# Designing a minibinder against the copper chaperone PCu(A)C

The target is the copper chaperone PCu(A)C from Pseudomonadaceae.

Target sequence: MFARILFSSLLALSCSPVFAIDYQVGELQIGSPWSRALPPNAPAGAVYFSVKNNSRTEDRLIGAATPSAAKTELHTHAKVGEVMRMQRIDSLAIPAGTEVKLAPGGHHVMYFGLKSPLPVGSRFPLTLEFEKAGKVEVEVEVRSDAPASEGQAHH

Starting binder sequence: GEEEAAIEAALKEARDYWMNKFRKYLELLRRQMEEDGTLSEEEARRRARLFLAFVEEHIEAVRRRLQ

Predicted structure:
Amino acid sequence: MFARILFSSLLALSCSPVFAIDYQVGELQIGSPWSRALPPNAPAGAVYFSVKNNSRTEDRLIGAATPSAAKTELHTHAKVGEVMRMQRIDSLAIPAGTEVKLAPGGHHVMYFGLKSPLPVGSRFPLTLEFEKAGKVEVEVEVRSDAPASEGQAHH
Amino acid sequence: GEEEAAIEAALKEARDYWMNKFRKYLELLRRQMEEDGTLSEEEARRRARLFLAFVEEHIEAVRRRLQ
């Protein structure tokens, strides 16, 4: 009788798996930074994440840097004339009380001149700079495909 | 329709951009394989496939955001 009770309690305690990593800088919450695996000498890659602004004031993502690449840029898809184009931007607004998602096909941090391969399961550091909140270092997860929450919108 | 034509124009622009980068990467792999002699054909194909997956993700994501 007592052994079954202890066994049940032990199973309940072992049900706490690791969850997605969130980062905090000031009133900003940064969620689930990831990048697709890339081969050696890939000319470009991209980092995706979310930024939730829990404050009552706008902030701006104004830069990014990583020792794993020679250069980084902020990019978005914007209308230029009659077509949507991917363009470098100087900053990305994070309006008060909103969540901005950097995702494939939208806003993203691009990196160029990758210094070493990025195999699936590896991680690399990325420093994000916000105009008001300041700098935060995040760990970018290298994956074979997008996280399930992003890729499960439609069947 | 005119809306579908606009979506296809946006997709074409994205495809042209990323396929140009992919084509340049294939030329790099070809040089490493044929001129440097340090890259096997099997490994060249693996690298090409991996970068193409990244390219295709960005092109497909444009379609999803337009619809």

All structures and outcomes described here are computed predictions that no measurement has verified.

## The edges of the interface

Round 1 changes R to K at position 65, in the binder's second helix, and the predicted result is equivalent to the running best, here the starting design. R65 lies against target G105 and G106 and hydrogen-bonds to the G105 backbone. Lysine covers the same glycines without that bond, which suggests the bond adds little. R65 stays.

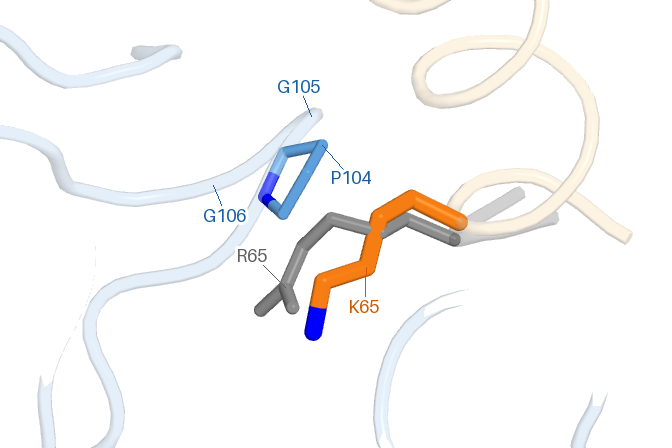
R to K at position 65 beside target P104, G105 and G106, with the old side chain gray, the new one orange and target residues blue. Dashes in these pictures mark polar contacts in a single prediction; the text follows the consensus of the predictions, so the two can differ.

In round 2, introducing Y to F at position 17, in the first helix, has no appreciable effect on predicted binding. Either ring rests on target M86, so the tyrosine hydroxyl appears dispensable for this nonpolar contact. The binder keeps Y17.

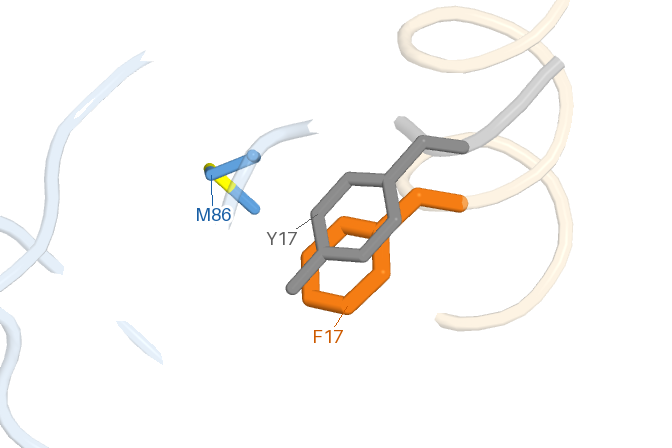
Y to F at position 17, with target M86.

The round 3 variant, R to L at position 47 in the second helix, has lower computed affinity than the running best. R47 lies along the target's loop residues P39 and P40. With leucine, no reliable bound arrangement emerges, so the cause of the loss cannot be read from its contacts. R47 is retained.

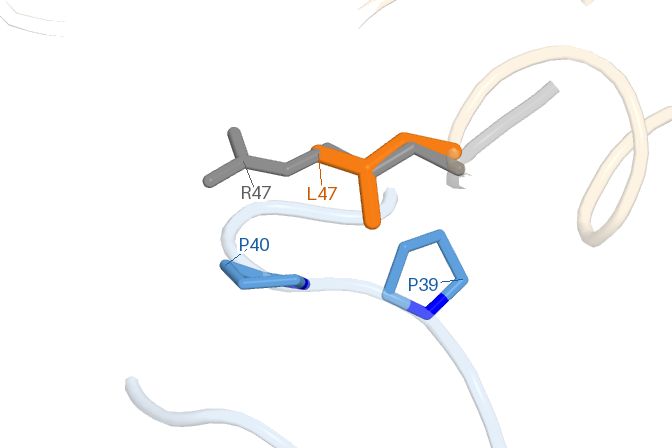
R to L at position 47, with target P39 and P40.

## The nonpolar surface around target L38 and P43

Round 4 changes F to M at position 54, in the second helix, and is predicted to be on a par with the running best. F54 touches target R36, L38, G45 and A46. Methionine keeps only R36 and L38, while binder V62 gains contact with target H77. A flexible hydrophobic side chain seems an adequate substitute, but F54 stays.

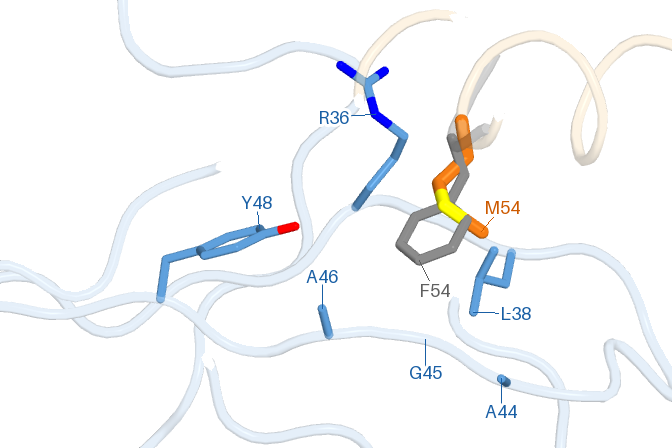
F to M at position 54, with target R36, L38, G45 and A46.

When introduced in round 5, F to S at position 54 impairs predicted binding. The variant has no dependable placement on the target. Small, polar serine probably leaves bare the surface around target L38 that phenylalanine and methionine both cover. The change is dropped.

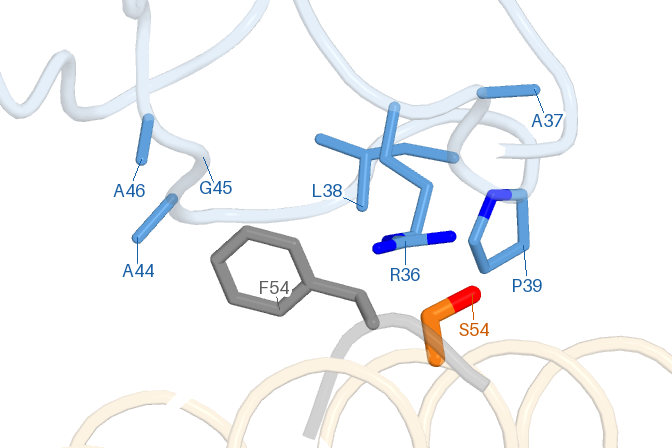
F to S at position 54, near target R36, L38, G45 and A46.

Round 6 gives a variant with F to E at position 51, whose expected affinity falls below that of the running best. From the second helix, F51 meets target L38, P39, A42 and P43. How the glutamate variant would sit is uncertain, but burying a charge against this nonpolar loop is likely to be costly. F51 remains.

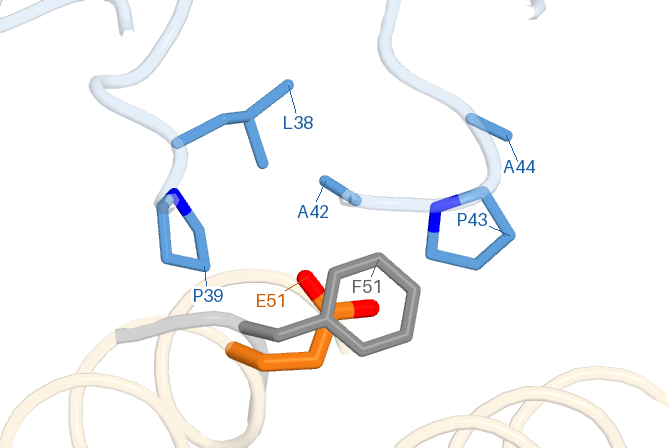
F to E at position 51, laid onto the earlier design's pose, with target L38, P39, A42 and P43.

Round 7 changes K to L at position 21, in the first helix, and the prediction is far better than for the running best. K21 only grazes target P43. Leucine is also in light contact, with target P43, A44 and M110, and elsewhere binder H58 gains contact with target P104 and binder V62 with target H77.

Such light direct contacts hardly explain so large a gain. One plausible reading is that lysine pays to shed water near a nonpolar surface, a cost leucine avoids. L21 is carried forward.

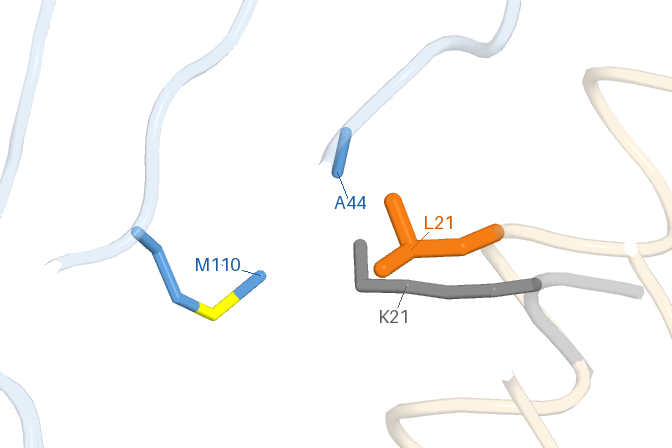
K to L at position 21, with target A44 and M110.

## The loops at target N41 and P104

In round 8, introducing Q to Y at position 32, in the first helix, weakens modelled binding. Q32 hydrogen-bonds to target N41. Tyrosine merely leans on that residue, and binder L28 loses its own contact with it. The bulky ring seems a poorer partner for the asparagine than a slender amide, and Q32 is kept.

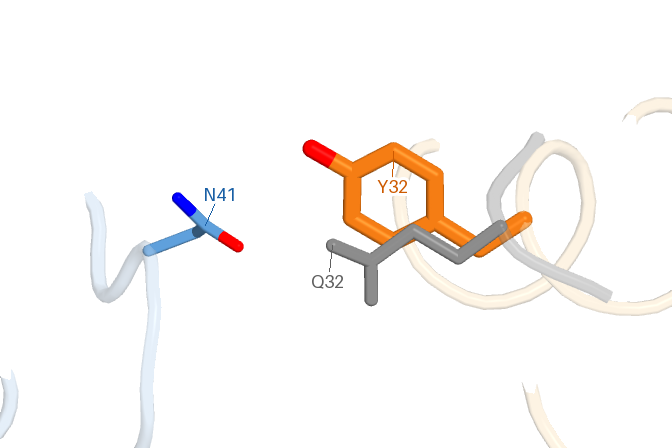
Q to Y at position 32, with target N41.

The round 9 variant, A to G at position 61 in the second helix, has higher predicted affinity than the running best. A61 presses on target P104, whereas glycine only brushes P104 and G105. Its neighbors gain: binder E57 reaches target P104, binder H58 hydrogen-bonds to the backbone of target G105, and binder F54 touches target A44. Binder R65 gives up its packing against G105.

Glycine usually destabilizes a helix, but removing the methyl group may let this one settle closer to the target loop. G61 joins L21 in the running best.

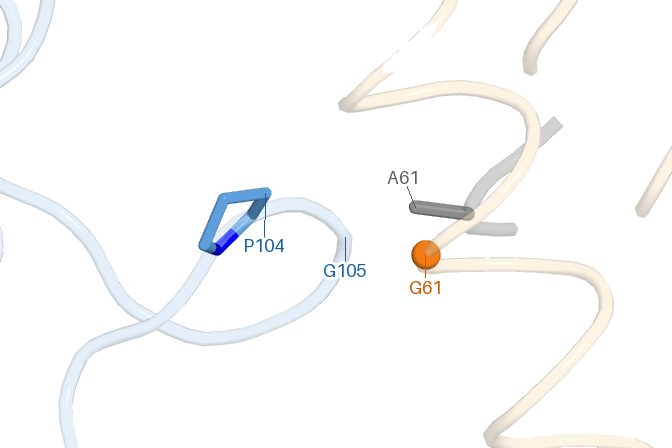
A to G at position 61, with target P104 and G105.

Round 10 changes R to L at position 64, near the end of the second helix, with a computed result equivalent to the running best. Neither side chain makes lasting contact with the target, which fits the lack of effect. R64 stays.

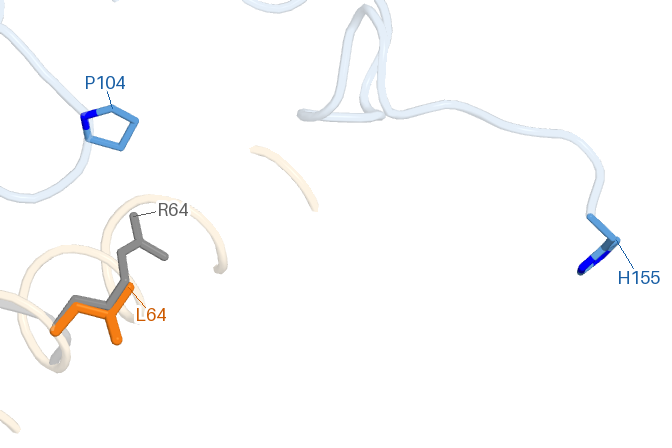
R to L at position 64, with target P104 and H155.

## The face of the second helix

When introduced in round 11, F to Y at position 54 is predicted to impair binding severely. Tyrosine still touches target R36, L38 and G45, and it hydrogen-bonds to target S35 and the A46 backbone, but the packing against A44 and A46 disappears. Farther along, binder H58 loses its contact with target P104 and its bond to G105, and binder V62 also parts from G105.

Accommodating the hydroxyl may shift the helix, so that new hydrogen bonds in one place cost more in another. F54 is retained.

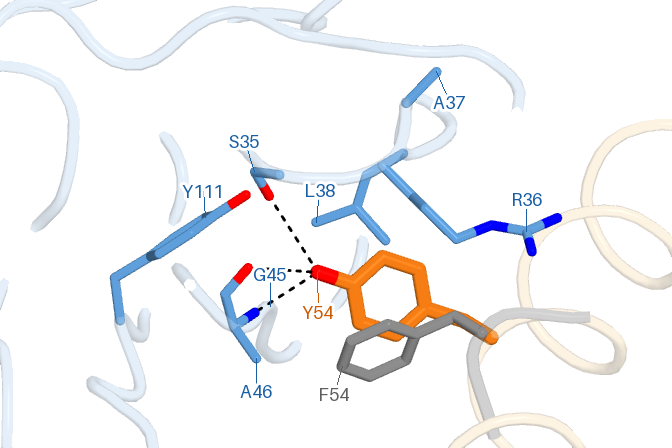
F to Y at position 54, with target S35, R36, L38, G45 and A46.

The round 12 variant, F to K at position 54, has far lower computed affinity than the running best. No trustworthy bound structure is obtained. Lysine would bring a positive charge to the ring's site beside target R36 and L38, where repulsion and burial could both count against it. The change is discarded.

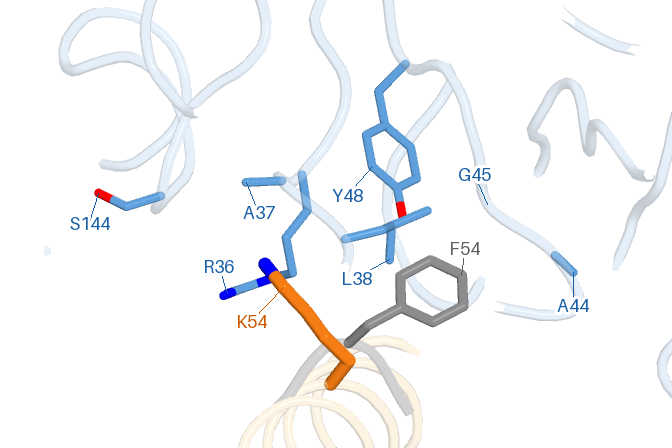
F to K at position 54, laid onto the earlier design's pose, with target R36, L38, A44 and G45.

Round 13 changes R to T at position 65 and is predicted to match the running best. R65 here bonds to the backbone of target G105 and touches G106. Threonine touches both glycines and bonds to both backbones, while binder V62 loses contact with G105. As with lysine, the position appears tolerant of another polar side chain. R65 stays.

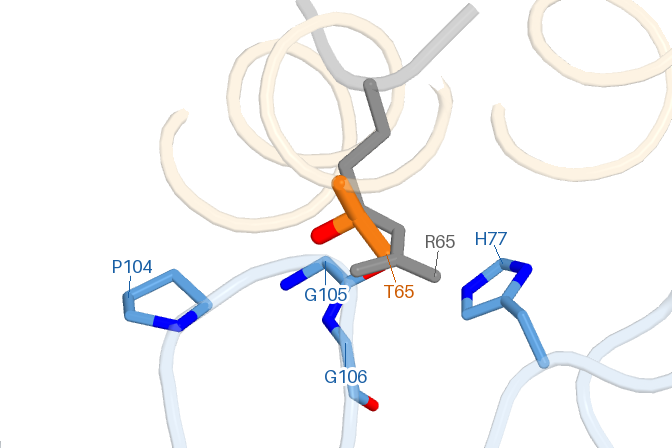
R to T at position 65, with target H77, P104, G105 and G106.

In round 14, introducing R to F at position 47 greatly weakens predicted binding. Like arginine, phenylalanine lies on target P39 and P40. Binder R65 gains packing against target G105, but the hydrogen bond from binder Q32 to target N41 is lost. That bond also disappears in round 8 and may contribute here, although the contacts do not fully explain a loss this large. R47 is kept.

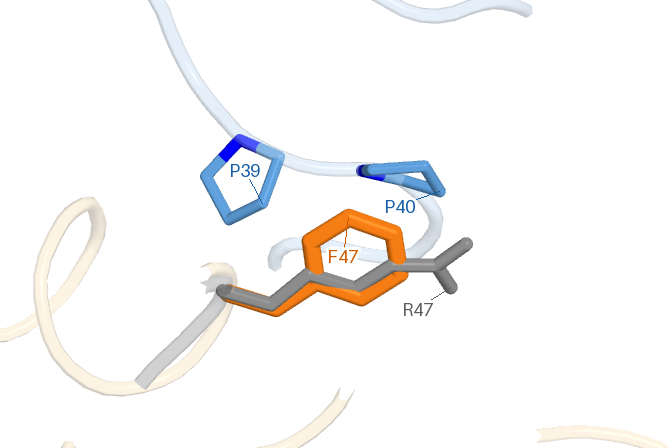
R to F at position 47, with target P39 and P40.

## The first helix and the strand around target M84

The round 15 variant, E to P at position 13 in the first helix, has greater expected affinity than the running best. E13 lies against target R85, forms a salt bridge with it and hydrogen-bonds to the backbone of target M86. Proline gives up these polar interactions and rests on target V83 and R85. Binder A10 and A14 now form backbone-to-backbone hydrogen bonds with target M84, and A14 replaces A10 in packing against it.

Proline lacks an amide hydrogen and interrupts a helix's internal bonding, so it may free nearby backbone groups to pair with the target strand. P13 is carried forward.

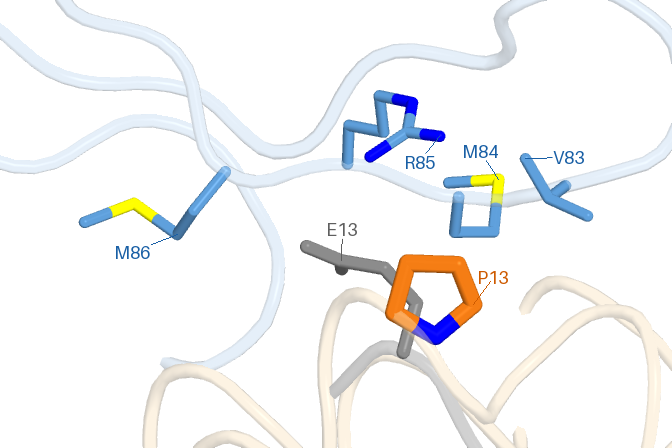
E to P at position 13, with target V83, M84, R85 and M86.

Round 16 changes Y to V at position 17, and the prediction is level with the running best. Y17 contacts target M86 and M110, whereas valine scarcely reaches M86, and binder H58 loses contact with target H77. Together with round 2, this suggests that neither the hydroxyl nor the ring contributes much. Y17 remains.

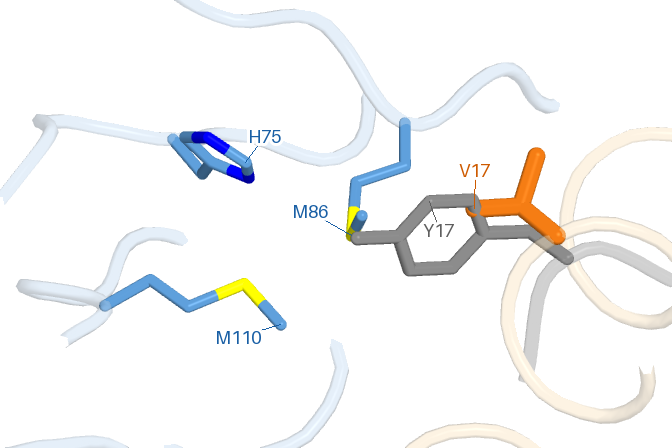
Y to V at position 17, with target H75, M86 and M110.

When introduced in round 17, A to L at position 10 leaves modelled binding essentially unchanged. The backbone hydrogen bond to target M84 persists, and leucine adds a contact with target E82. A hydrophobic side chain probably gains little from that charged loop residue. A10 stays.

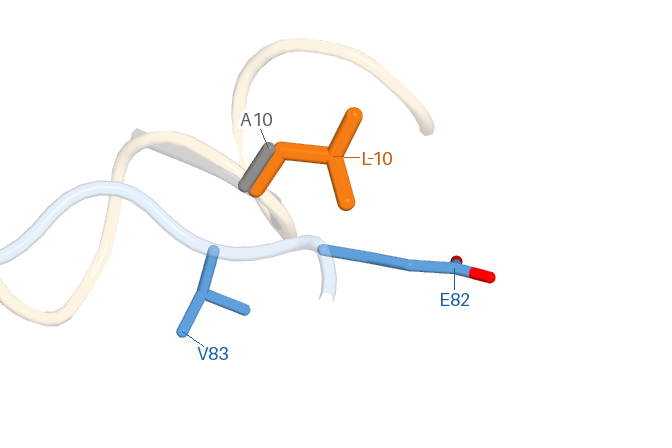
A to L at position 10, with target E82 and V83.

## The interface as a whole

The best design in the series combines K to L at position 21, A to G at position 61 and E to P at position 13. It is predicted to bind far better than the starting design, and its interface is modelled with confidence.

Final binder sequence: GEEEAAIEAALKPARDYWMNLFRKYLELLRRQMEEDGTLSEEEARRRARLFLAFVEEHIEGVRRRLQ

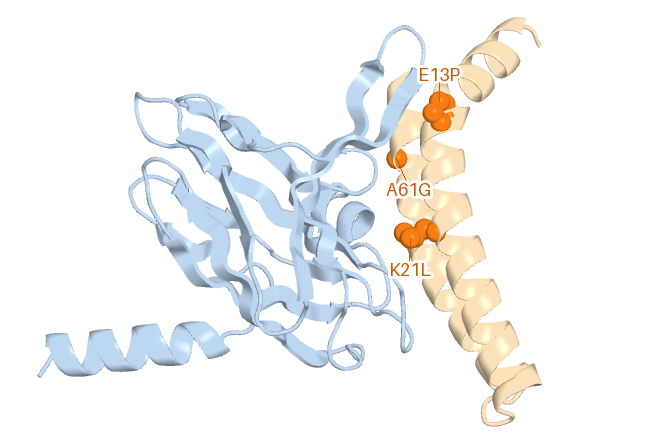
The final complex, with the target pale blue, the binder pale orange and the side chains that differ from the start as orange spheres.

The predictions favor a hydrophobic center facing the target surface around L38 and P43. On the binder, this means phenylalanine over glutamate at position 51, leucine over lysine at 21, and a large nonpolar side chain at 54. Methionine is tolerated there, while serine and especially tyrosine and lysine are disfavored. Beside this center, the predictions favor binder R47 on target P39 and P40 and binder Q32 bonded to target N41. Leucine or phenylalanine at 47 and tyrosine at 32 fare worse.

Elsewhere, the favored residues seem to help their neighbors reach the target backbone. Glycine at 61 accompanies a bond from binder H58 to target G105, and proline at 13 accompanies backbone pairing with target M84. Binder W18, Y25, E57 and H58 also line the modelled interface, but no round tests them. Positions 10, 17, 64 and 65 accept the substitutions tried without predicted gain. Overall, the predictions favor keeping charge and hydroxyl groups out of the tested central positions while preserving the polar side chains beside the target's P39 to N41 loop.